# Mutating a nanobody against a Porphyromonas BIG2 domain-containing protein

The target is a BIG2 domain-containing protein from Porphyromonas, or possibly one domain of it.

Target sequence: MKSLLKVGALATITLLTAVGATGCKDKNKPVNPDKITVTLDATAKTIEVGKSETLKATIKGKNVKGVTILWQSSDPKVATVDKSGTVKGIKAGTAKVTATASRGKASASCAITVKEAKK

Starting nanobody (VHH), with both chains numbered sequentially: EVQLVESGGGLVQAGGSLRLSCAASGFTFGTLLMTWYRQAPGKEREWVAAILDGRSIDYADSVKGRFTISRDNSKNTVYLQMNSLKPEDTAVYYCNVLDLSAASPFDRYWGQGTQVTVSS

Modelled complex:
């Protein structure tokens, strides 16, 4: 959470300011020169309300030391995700959980369907 | 200009059937998680069914066995075949799309909804 906030805020601001700072003549510079990629061990998961499943992200590329994963849920009222990639089902519905590398703008997403718990 | 257009709602007798459609346009080619929700008067919006790429399909327990979600990838259209309808199924039905190919975790789109009314 706190590292996501710091990295997310910095990365978002850096991304926006880098685009907005085109007057600094950053033309022709590759966005992802180290060819960083992110993959997840699943593209879809169905989780019961109150249950958790952990997604594992793999980072590949050059110079990846220090690259971290920022986890976000498209709808935390349906499914939350913590700093470790553990997804918890909150309410029946669908959400997208996205793992984003802290450098290189690479990301991967998993579809999360949350169903009511069995009685 | 992303658009979701629901159609196929109407008035039907209990025990009857309706087929809802949701046509998605304005999306670049990608992986879409397409979902039906419904909202009855005075109630919270509730999830009904979801489909991802035609193979990952899930239903709410209240509709399983009666409703079938399907997708026509050539038209980016999702369908909800609703059989054995009950008065409790009366609601506005909304189509929802999440684009898994988009980098932003917040690319979720909603349709305007289509009314389904089931009379006893």
């Amino acid at each position: 959470m706190k590292s996501l906030l710091k990295v997310g805020a910095l990365a978002t601001i850096t991304l926006l300011t880098a685009v907005g700072a085109t007057g600094c003549k950053d033309k022709n510079k590759p966005v992802n020169p180290d060819k960083i990629t992110v993959t997840l061990d699943a593209t879809a998961k169905t989780i019961e309300v109150g249950k958790s499943e952990t997604l594992k992200a793999t980072i590949k590329g050059k110079n990846v030391k220090g690259v971290t994963i920022l986890w976000q849920s498209s709808d935390p009222k349906v499914a939350t995700v913590d700093k470790s990639g553990t997804v918890k089902g909150i309410k029946a519905g669908t959400a997208k959980v996205t793992a984003t590398a802290s450098r290189g703008k690479a990301s991967a997403s998993c579809a999360i369907t949350v169903k009511e718990a069995k009685k | 200009e992303v658009q979701l257009v629901e159609s196929g709602g109407g008035l039907v007798q209990a025990g009857g059937s309706l087929r809802l459609s949701c046509a998605a346009s304005g999306f670049t080619f990608g992986t879409l998680l397409m979902t039906w929700y419904r909202q009855a008067p005075g109630k919270e919006r509730e999830w009904v069914a979801a489909i991802l790429d035609g193979r990952s399909i899930d239903y709410a327990d209240s509709v399983k066995g009666r409703f079938t979600i399907s997708r026509d990838n050539s038209k980016n259209t999702v369908y909800l075949q609703m059989n054995s309808l009950k008065p409790e199924d009366t609601a506005v039905y909304y189509c929802n799309v999440l684009d898994l190919s988009a980098a932003s975790p917040f690319d979720r789109y909603w349709g305007q909804g289509t009314q389904v009314t089931v009379s006893s």

Every verdict on binding comes from computation, as does every structure, and none is measured.

## Asp58Thr

Asp58Thr, in the binder's CDR2, is expected to enhance affinity. The aspartate hydrogen-bonds to target Thr46 and rests against Thr46, Thr113 and Lys115, whereas the neutral, branched threonine keeps only the contact with Thr113. The contacts therefore do not explain the gain. This mutant becomes the baseline.

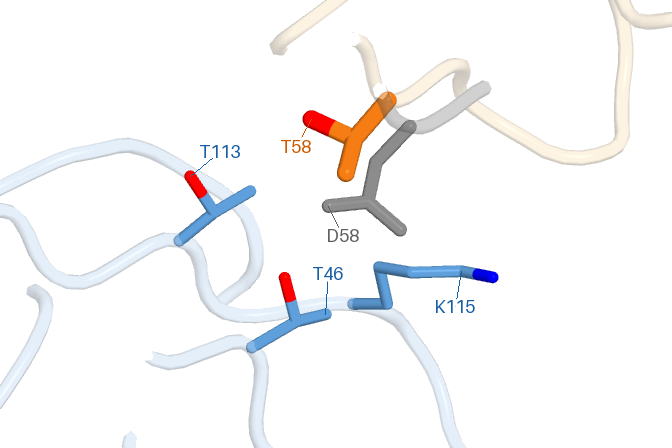
Asp58Thr, with the old side chain in gray, the new one in orange, and target Thr46, Thr113 and Lys115 in blue. Each close-up shows one of several predicted models, with close polar atoms joined by dashes; some don't hold up in repeat predictions, and the text doesn't count them.

## Ala50His + Arg108Asn

With Ala50His + Arg108Asn, predicted affinity is far lower, and the binder cannot be placed reliably. In the baseline, Ala50 of CDR2 grazes target Thr94, and Arg108 of CDR3 hydrogen-bonds to that residue's backbone. Histidine may be too bulky for the first site, or asparagine too short to reach from the second. Neither is kept.

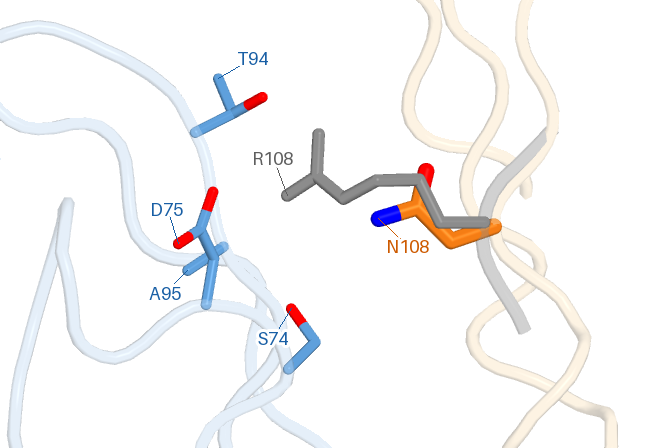
Arg108Asn laid onto the baseline pose, with target Ser74, Asp75, Thr94 and Ala95.

## Leu100Tyr + Phe106Thr

The CDR3 mutant Leu100Tyr + Phe106Thr is predicted to bind much worse. Binder Leu100 normally lies against target Lys96 and Ala111, and binder Phe106 against target Gln72. One hydrophobic side chain grows while the other becomes small and polar, but without a trustworthy model of the complex we cannot tell which matters. The baseline stands.

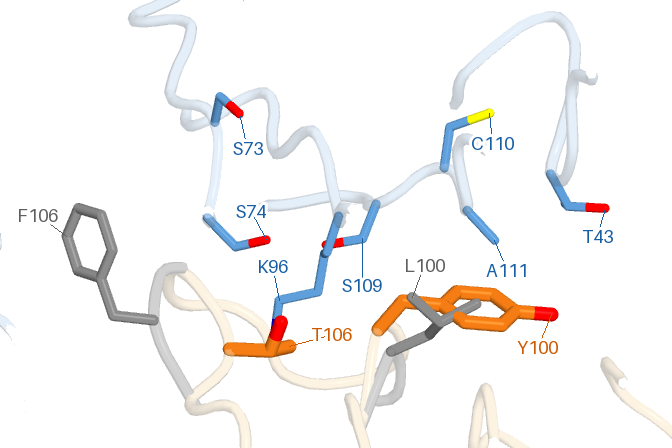
Leu100Tyr + Phe106Thr laid onto the baseline pose, near target Ser73, Ser74, Lys96 and Ala111.

## Asp99Gly

Asp99Gly alone is predicted to be strongly deleterious. This CDR3 residue hydrogen-bonds to target Lys96 through its backbone, which glycine could in principle also do, yet the mutant has no dependable binding pose. Glycine is unusually flexible, so one plausible reading is that the aspartate helps hold the loop in shape. Asp99 stays.

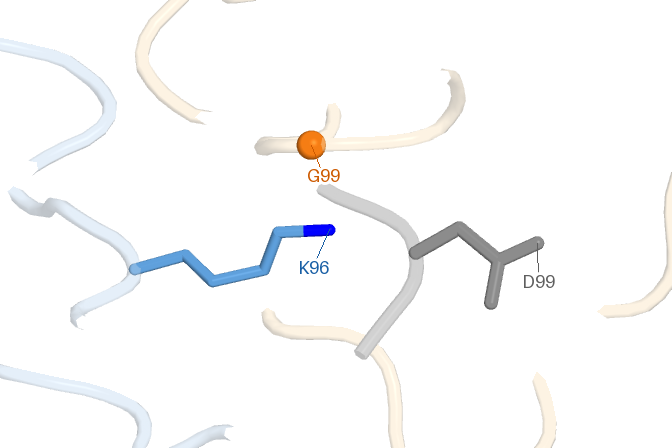
Asp99Gly laid onto the baseline pose, beside target Lys96.

## Ala102Thr

Ala102Thr, in CDR3, is expected to reduce affinity. Threonine retains the backbone hydrogen bond to target Lys96 and adds another through its hydroxyl. Elsewhere, however, binder Leu33 loses its packing against target Ala111. The new bond may not repay that loss, which is a reason to look beyond the mutated residue. The baseline keeps alanine.

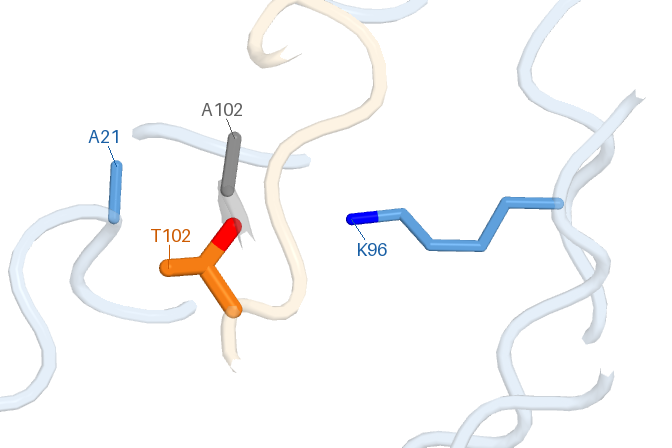
Ala102Thr with target Ala21 and Lys96.

## Leu100Tyr + Phe106Tyr

Predicted affinity is much lower for Leu100Tyr + Phe106Tyr. No reliable pose emerges to show what becomes of the leucine's contacts with target Lys96 and Ala111, or the phenylalanine's with target Gln72. Position 106 keeps its ring this time, which casts suspicion on Leu100Tyr, although the added hydroxyl at 106 could also be costly. Both mutations are dropped.

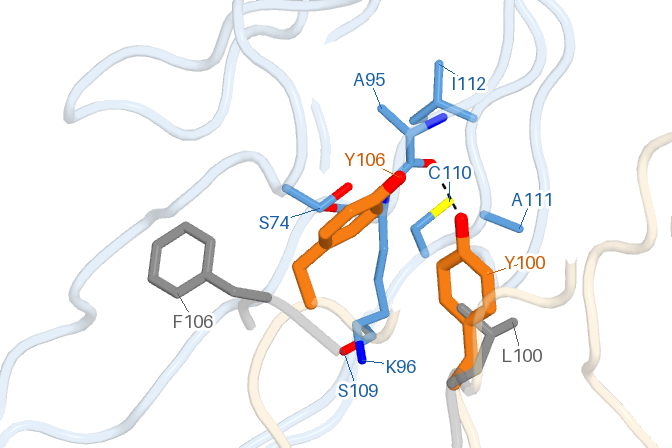
Leu100Tyr + Phe106Tyr among target Ser74, Lys96, Ser109 and Ala111.

## Thr58Asp + Phe106Gly

Thr58Asp + Phe106Gly is expected to reduce affinity sharply. Where threonine only meets target Thr113, the restored aspartate also hydrogen-bonds to target Thr46 and forms a salt bridge with Lys115. In CDR3, glycine gives up the ring's contact with target Gln72, while binder Pro105 picks up target Ser74.

Aspartate at 58 has already compared poorly with threonine, and removing the ring may add to the cost by loosening the loop. Attractive polar contacts do not rescue this mutant, and the baseline is unchanged.

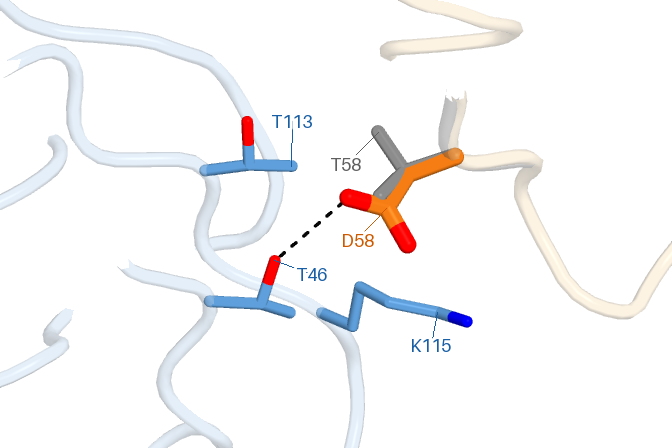
Thr58Asp, with the baseline laid onto the mutant's pose, near target Thr46, Thr113 and Lys115.

## Gly54Ser + Thr58Asn

The CDR2 mutant Gly54Ser + Thr58Asn is predicted to bind better. Asparagine keeps threonine's contact with target Thr113, adds packing against Lys115 and hydrogen-bonds to Thr46. Binder Leu52 also settles against target Ala111.

Asparagine thus offers much of what aspartate does, without the charge, and a neutral amide is generally cheaper to remove from water. Position 54 has no lasting contact with the target before or after, but serine could stiffen the loop, so the credit cannot be divided. Both mutations enter the baseline.

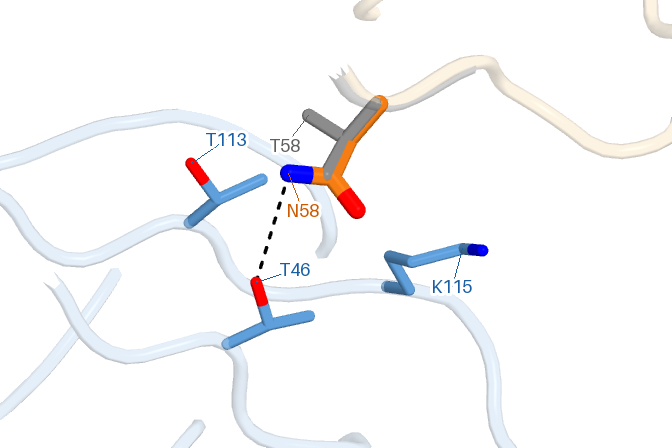
Thr58Asn with target Thr46, Thr113 and Lys115.

## Asn58Tyr + Leu98Phe

Asn58Tyr + Leu98Phe is predicted to be deleterious. Tyrosine still meets target Thr113 but forfeits the bond to Thr46 and the contact with Lys115. In CDR3, phenylalanine spreads from leucine's partner, target Ala95, to Ser74 and Lys96 as well. Either the wider contact fails to offset the losses at 58, or the ring is itself an awkward fit. Neither is carried forward.

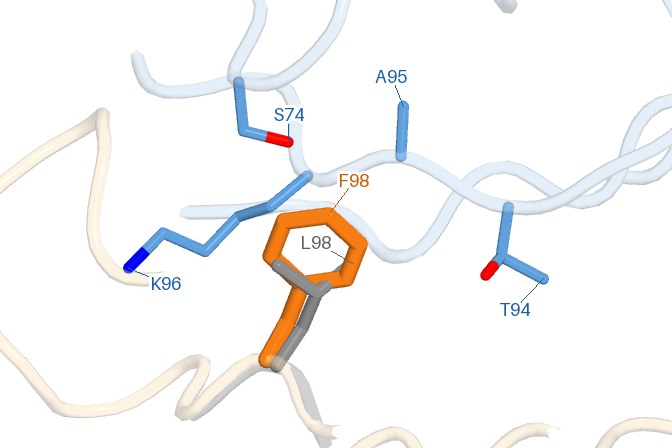
Leu98Phe with target Ser74, Thr94, Ala95 and Lys96.

## Ala50Gly

Ala50Gly lowers predicted affinity. The alanine only brushes target Thr94 and Thr113, and glycine makes no persistent contact. The effects spread further: binder Thr35 loses both its hydrogen bond and its packing with target Thr94, and binder Leu52 leaves target Ala111, although binder Phe106 gains target Ser74. The small methyl group may be supporting its neighbours, and it stays in the baseline.

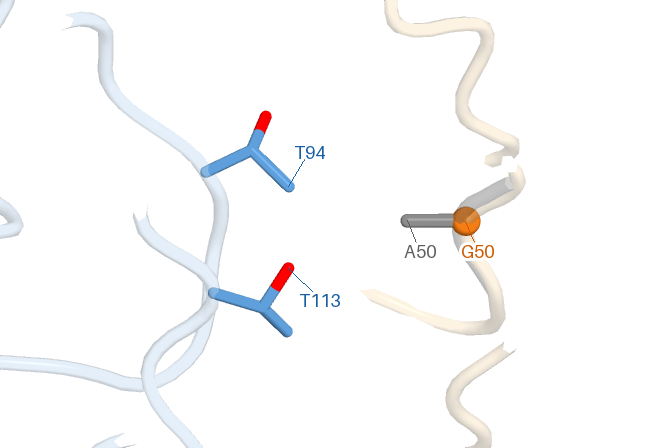
Ala50Gly with target Thr94 and Thr113.

## Leu100Tyr + Ser104Asp

Leu100Tyr + Ser104Asp is predicted to bind far worse. Tyrosine holds on to target Lys96 and Ala111 but lacks leucine's contact with Ser109, while binder position 104 keeps its backbone bond to target Lys96. Farther away, target Lys115 parts from binder Asn58 and from the similarly charged binder Lys64. The larger ring may disturb how the binder sits, though this pair does not isolate it. The baseline holds.

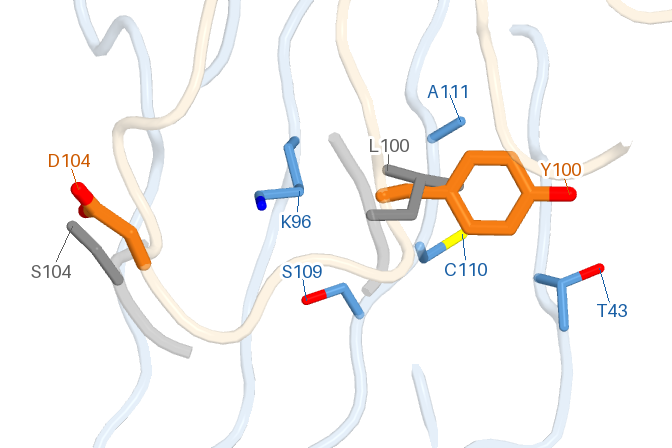
Leu100Tyr + Ser104Asp near target Thr43, Lys96, Ser109 and Ala111.

## Phe106Ala + Asp107Thr

For Phe106Ala + Asp107Thr, predicted affinity is lower. Binder Phe106 leans on target Gln72 and binder Asp107 just reaches target Lys96, but neither replacement engages the target consistently. Binder Pro105 also loses target Thr98. Removing the ring seems the likelier cause, since a methyl group cannot cover the same surface. The mutant is set aside.

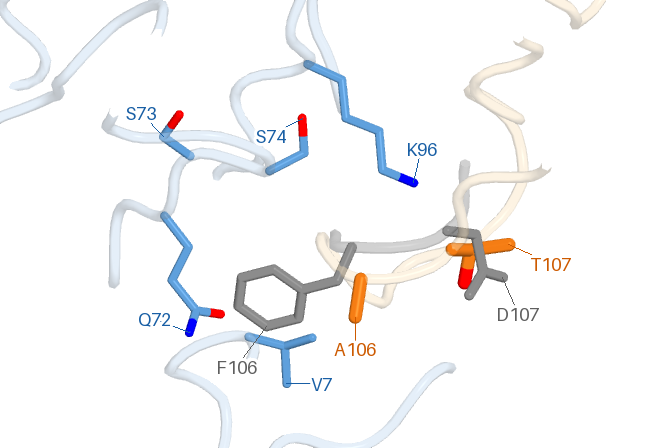
Phe106Ala + Asp107Thr near target Gln72, Ser73, Ser74 and Lys96.

## Leu100Tyr + Ala103His

Leu100Tyr + Ala103His is expected to reduce affinity greatly. Tyrosine again misses target Ser109, and histidine loses alanine's faint contact with target Ser107. Binder Asp61 and Arg108 gain hydrogen bonds to target Glu116 and Thr94, respectively, but CDR1 loosens, as Leu33 leaves target Ala111 and Thr35 leaves target Thr94.

Leu100Tyr has now fared badly with several different partners, which suggests that the site suits a compact aliphatic side chain better than a long, polar-tipped ring. Neither mutation is kept.

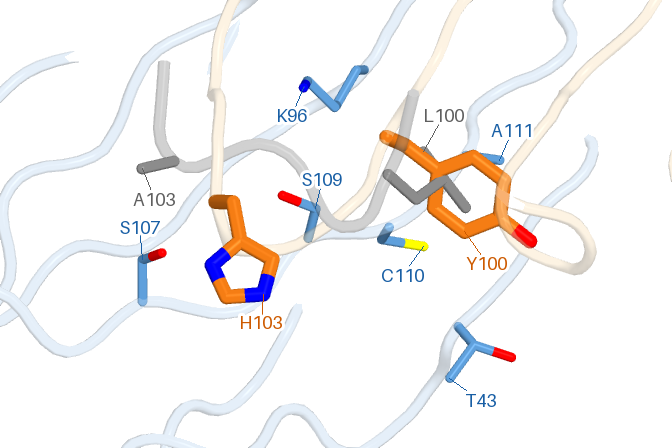
Leu100Tyr + Ala103His near target Lys96, Ser107, Ser109 and Ala111.

## Leu33Phe + Ser104Asp

Leu33Phe + Ser104Asp is predicted to be beneficial. In CDR1, phenylalanine preserves leucine's packing against target Thr94 and Ala111 and extends to Ile112, plausibly because a flat ring covers these strand residues well. Aspartate keeps serine's backbone bond to target Lys96 and brings a negative charge near that lysine. Binder Phe106 gains target Ser73, while binder Tyr37 and Leu52 lose packing against target Gly93 and Ala111, respectively.

Either mutation could supply the gain, and both join the baseline. That Ser104Asp is acceptable here points further toward the tyrosine as the trouble in Leu100Tyr + Ser104Asp.

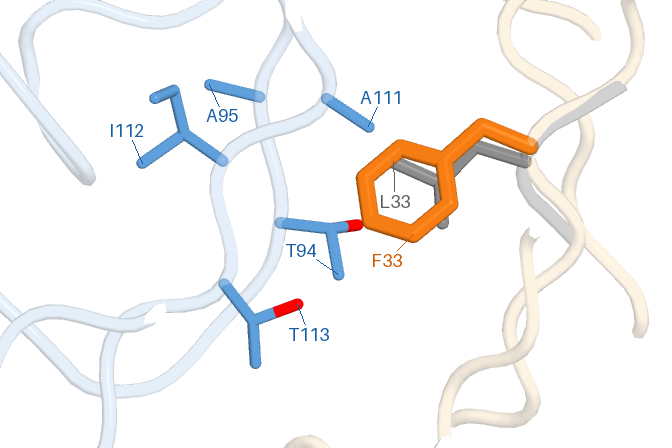
Leu33Phe with target Thr94, Ala95, Ala111, Ile112 and Thr113.

## Phe33Ile + Asp107Trp

Phe33Ile + Asp107Trp brings a large fall in predicted affinity. Isoleucine reaches target Thr94 and Ala111 but not Ile112, and tryptophan, for all its size, finds nothing to replace aspartate's light touch on target Lys96. The binder also shifts, with its Leu98 trading target Lys96 for Thr94, and new contacts from binder Tyr37 and Ala102 do not compensate. Lost coverage at 33 or added bulk at 107 could be responsible. The baseline remains.

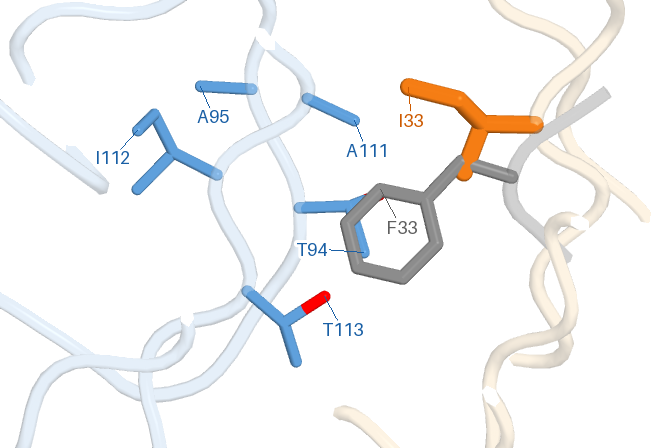
Phe33Ile near target Thr94, Ala111 and Ile112.

## Phe33Tyr + Asp99Pro

The mutant Phe33Tyr + Asp99Pro is predicted to bind much worse. Locally, little seems amiss: tyrosine keeps the ring's contacts and adds a hydrogen bond to target Thr113, and proline retains a backbone bond to target Lys96. Yet the pose moves, separating binder Leu98 from target Lys96 and binder Phe106 from target Ser73. Proline's constrained backbone may reshape CDR3, consistent with the sensitivity seen in Asp99Gly, but the tyrosine cannot be cleared. Both are discarded.

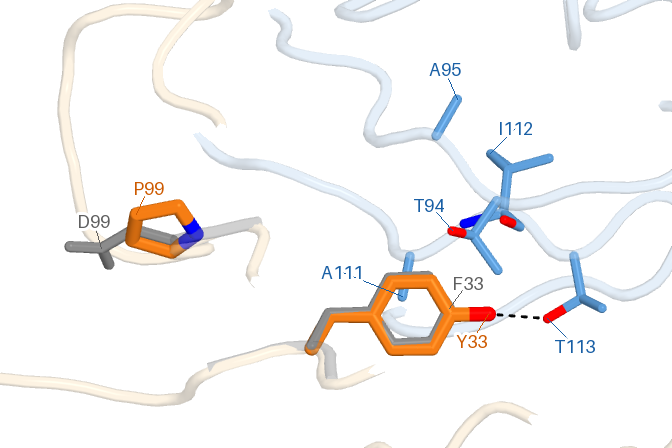
Phe33Tyr + Asp99Pro, with the baseline laid onto the mutant's pose, near target Thr94, Ala111, Ile112 and Thr113.

## Phe33Leu + Pro105Asp

Phe33Leu + Pro105Asp is expected to reduce affinity. Returning to leucine gives up target Ile112. Aspartate exchanges proline's packing against target Gln72 and Thr98 for a backbone bond to Lys96, while binder Asp104 loses its own such bond. Binder Phe106 gains target Lys96 and Thr98, which suggests that the loop rearranges without its proline. This pair does not separate the two effects, and the baseline keeps Phe33 and Pro105.

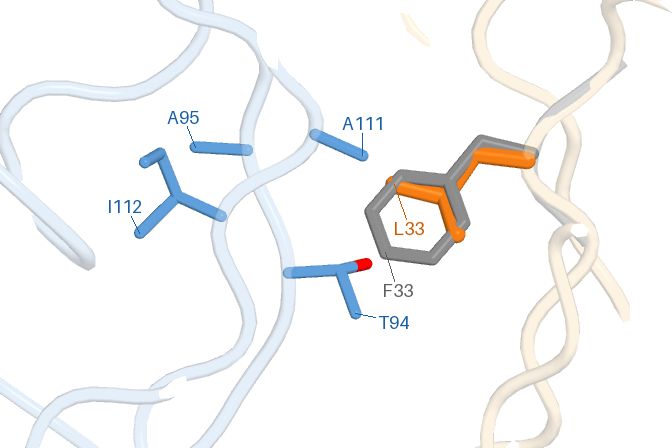
Phe33Leu, with the baseline laid onto the mutant's pose, near target Thr94, Ala95, Ala111 and Ile112.

## Thr35Ser + Leu52Ser

Thr35Ser + Leu52Ser is predicted to be highly deleterious, and no convincing complex is modelled. In the baseline, binder Thr35 both hydrogen-bonds to and presses against target Thr94, while binder Leu52 skims target Thr43, Ala44 and Ala111. Serine preserves a hydroxyl at 35, but both mutations remove nonpolar bulk that may support the binding face. Neither is adopted.

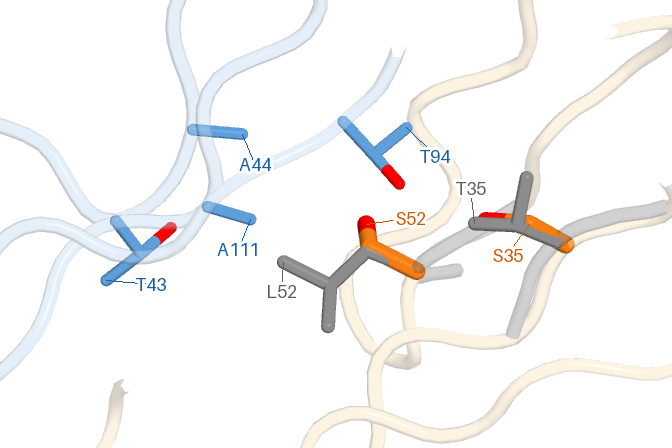
Thr35Ser + Leu52Ser laid onto the baseline pose, with target Thr43, Ala44, Thr94 and Ala111.

## Asp99Ser + Tyr109Lys

With Asp99Ser + Tyr109Lys, both in CDR3, predicted affinity is far lower. Serine loses the backbone bond to target Lys96, and binder position 109 has no stable target contact in either form. The binder shifts, and its Leu98 and Phe106 lose target Lys96 and Ser73, respectively. The same losses accompany proline at 99, supporting a loop-shaping role for the aspartate, although the new lysine may contribute. The baseline is retained.

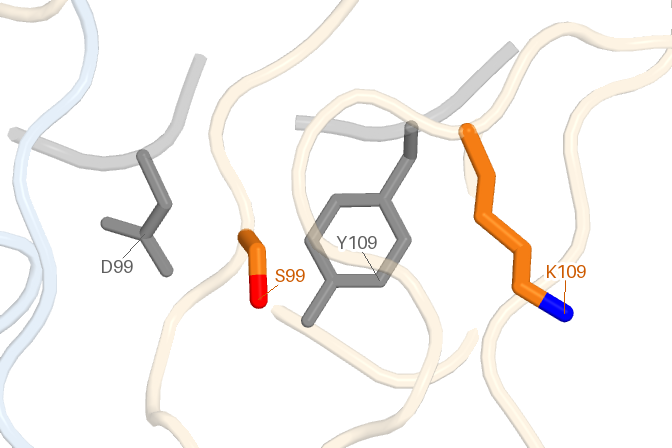
Asp99Ser + Tyr109Lys, with the baseline laid onto the mutant's pose and no target residue near enough to draw.

## Leu33Phe + Gly54Ser + Asp58Asn + Ser104Asp

The best design overall differs from the start by Leu33Phe + Gly54Ser + Asp58Asn + Ser104Asp. It is predicted to bind far better than the starting nanobody, and its interface is modelled with confidence.

Final sequence: EVQLVESGGGLVQAGGSLRLSCAASGFTFGTLFMTWYRQAPGKEREWVAAILDSRSINYADSVKGRFTISRDNSKNTVYLQMNSLKPEDTAVYYCNVLDLSAADPFDRYWGQGTQVTVSS

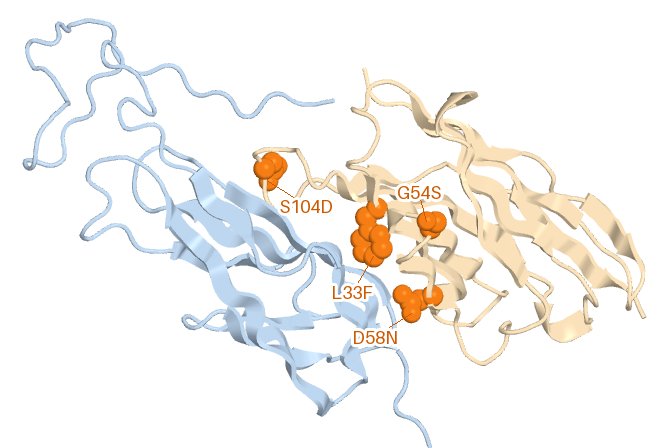
The whole final complex, with the target in pale blue, the binder in pale orange and the side chains that differ from the start as orange spheres.

## What this target wants from a binder

The predictions favor a binder that covers the target strands around Thr94 to Lys96 and Ser109 to Lys115. Phenylalanine at binder position 33 spans target Thr94, Ala111 and Ile112, while leucines at binder positions 98 and 100 pack around target Lys96. Target Thr94 is a focus for hydrogen bonds from binder Thr35, Tyr37 and Arg108, with the small binder Ala50 alongside. In the framework, Trp47 lies across target Ala92, Gly93, Thr113 and Lys115. Salt bridges link binder Glu44 to target Lys91 and binder Arg108 to target Asp75. Of these binder residues, Tyr37, Glu44 and Trp47 are never mutated, so their importance is inferred from the model alone.

At binder position 58, the predictions prefer a modest, neutral polar side chain, with asparagine, accompanied by Ser54, doing best. In CDR3, they favor Asp99 and Asp104 presenting their backbones to target Lys96, and Pro105 and Phe106 resting against target Gln72.

They disfavor glycine at binder positions 50 and 99, each tested alone, and likewise threonine at 102. Evidence from paired mutations also argues against tyrosine at 100, replacing Phe33 or Phe106, and shrinking Thr35 and Leu52 together. An added hydrogen bond often accompanies lower predicted affinity here, so the predictions favor keeping the existing packing and loop shape over gaining one more polar contact.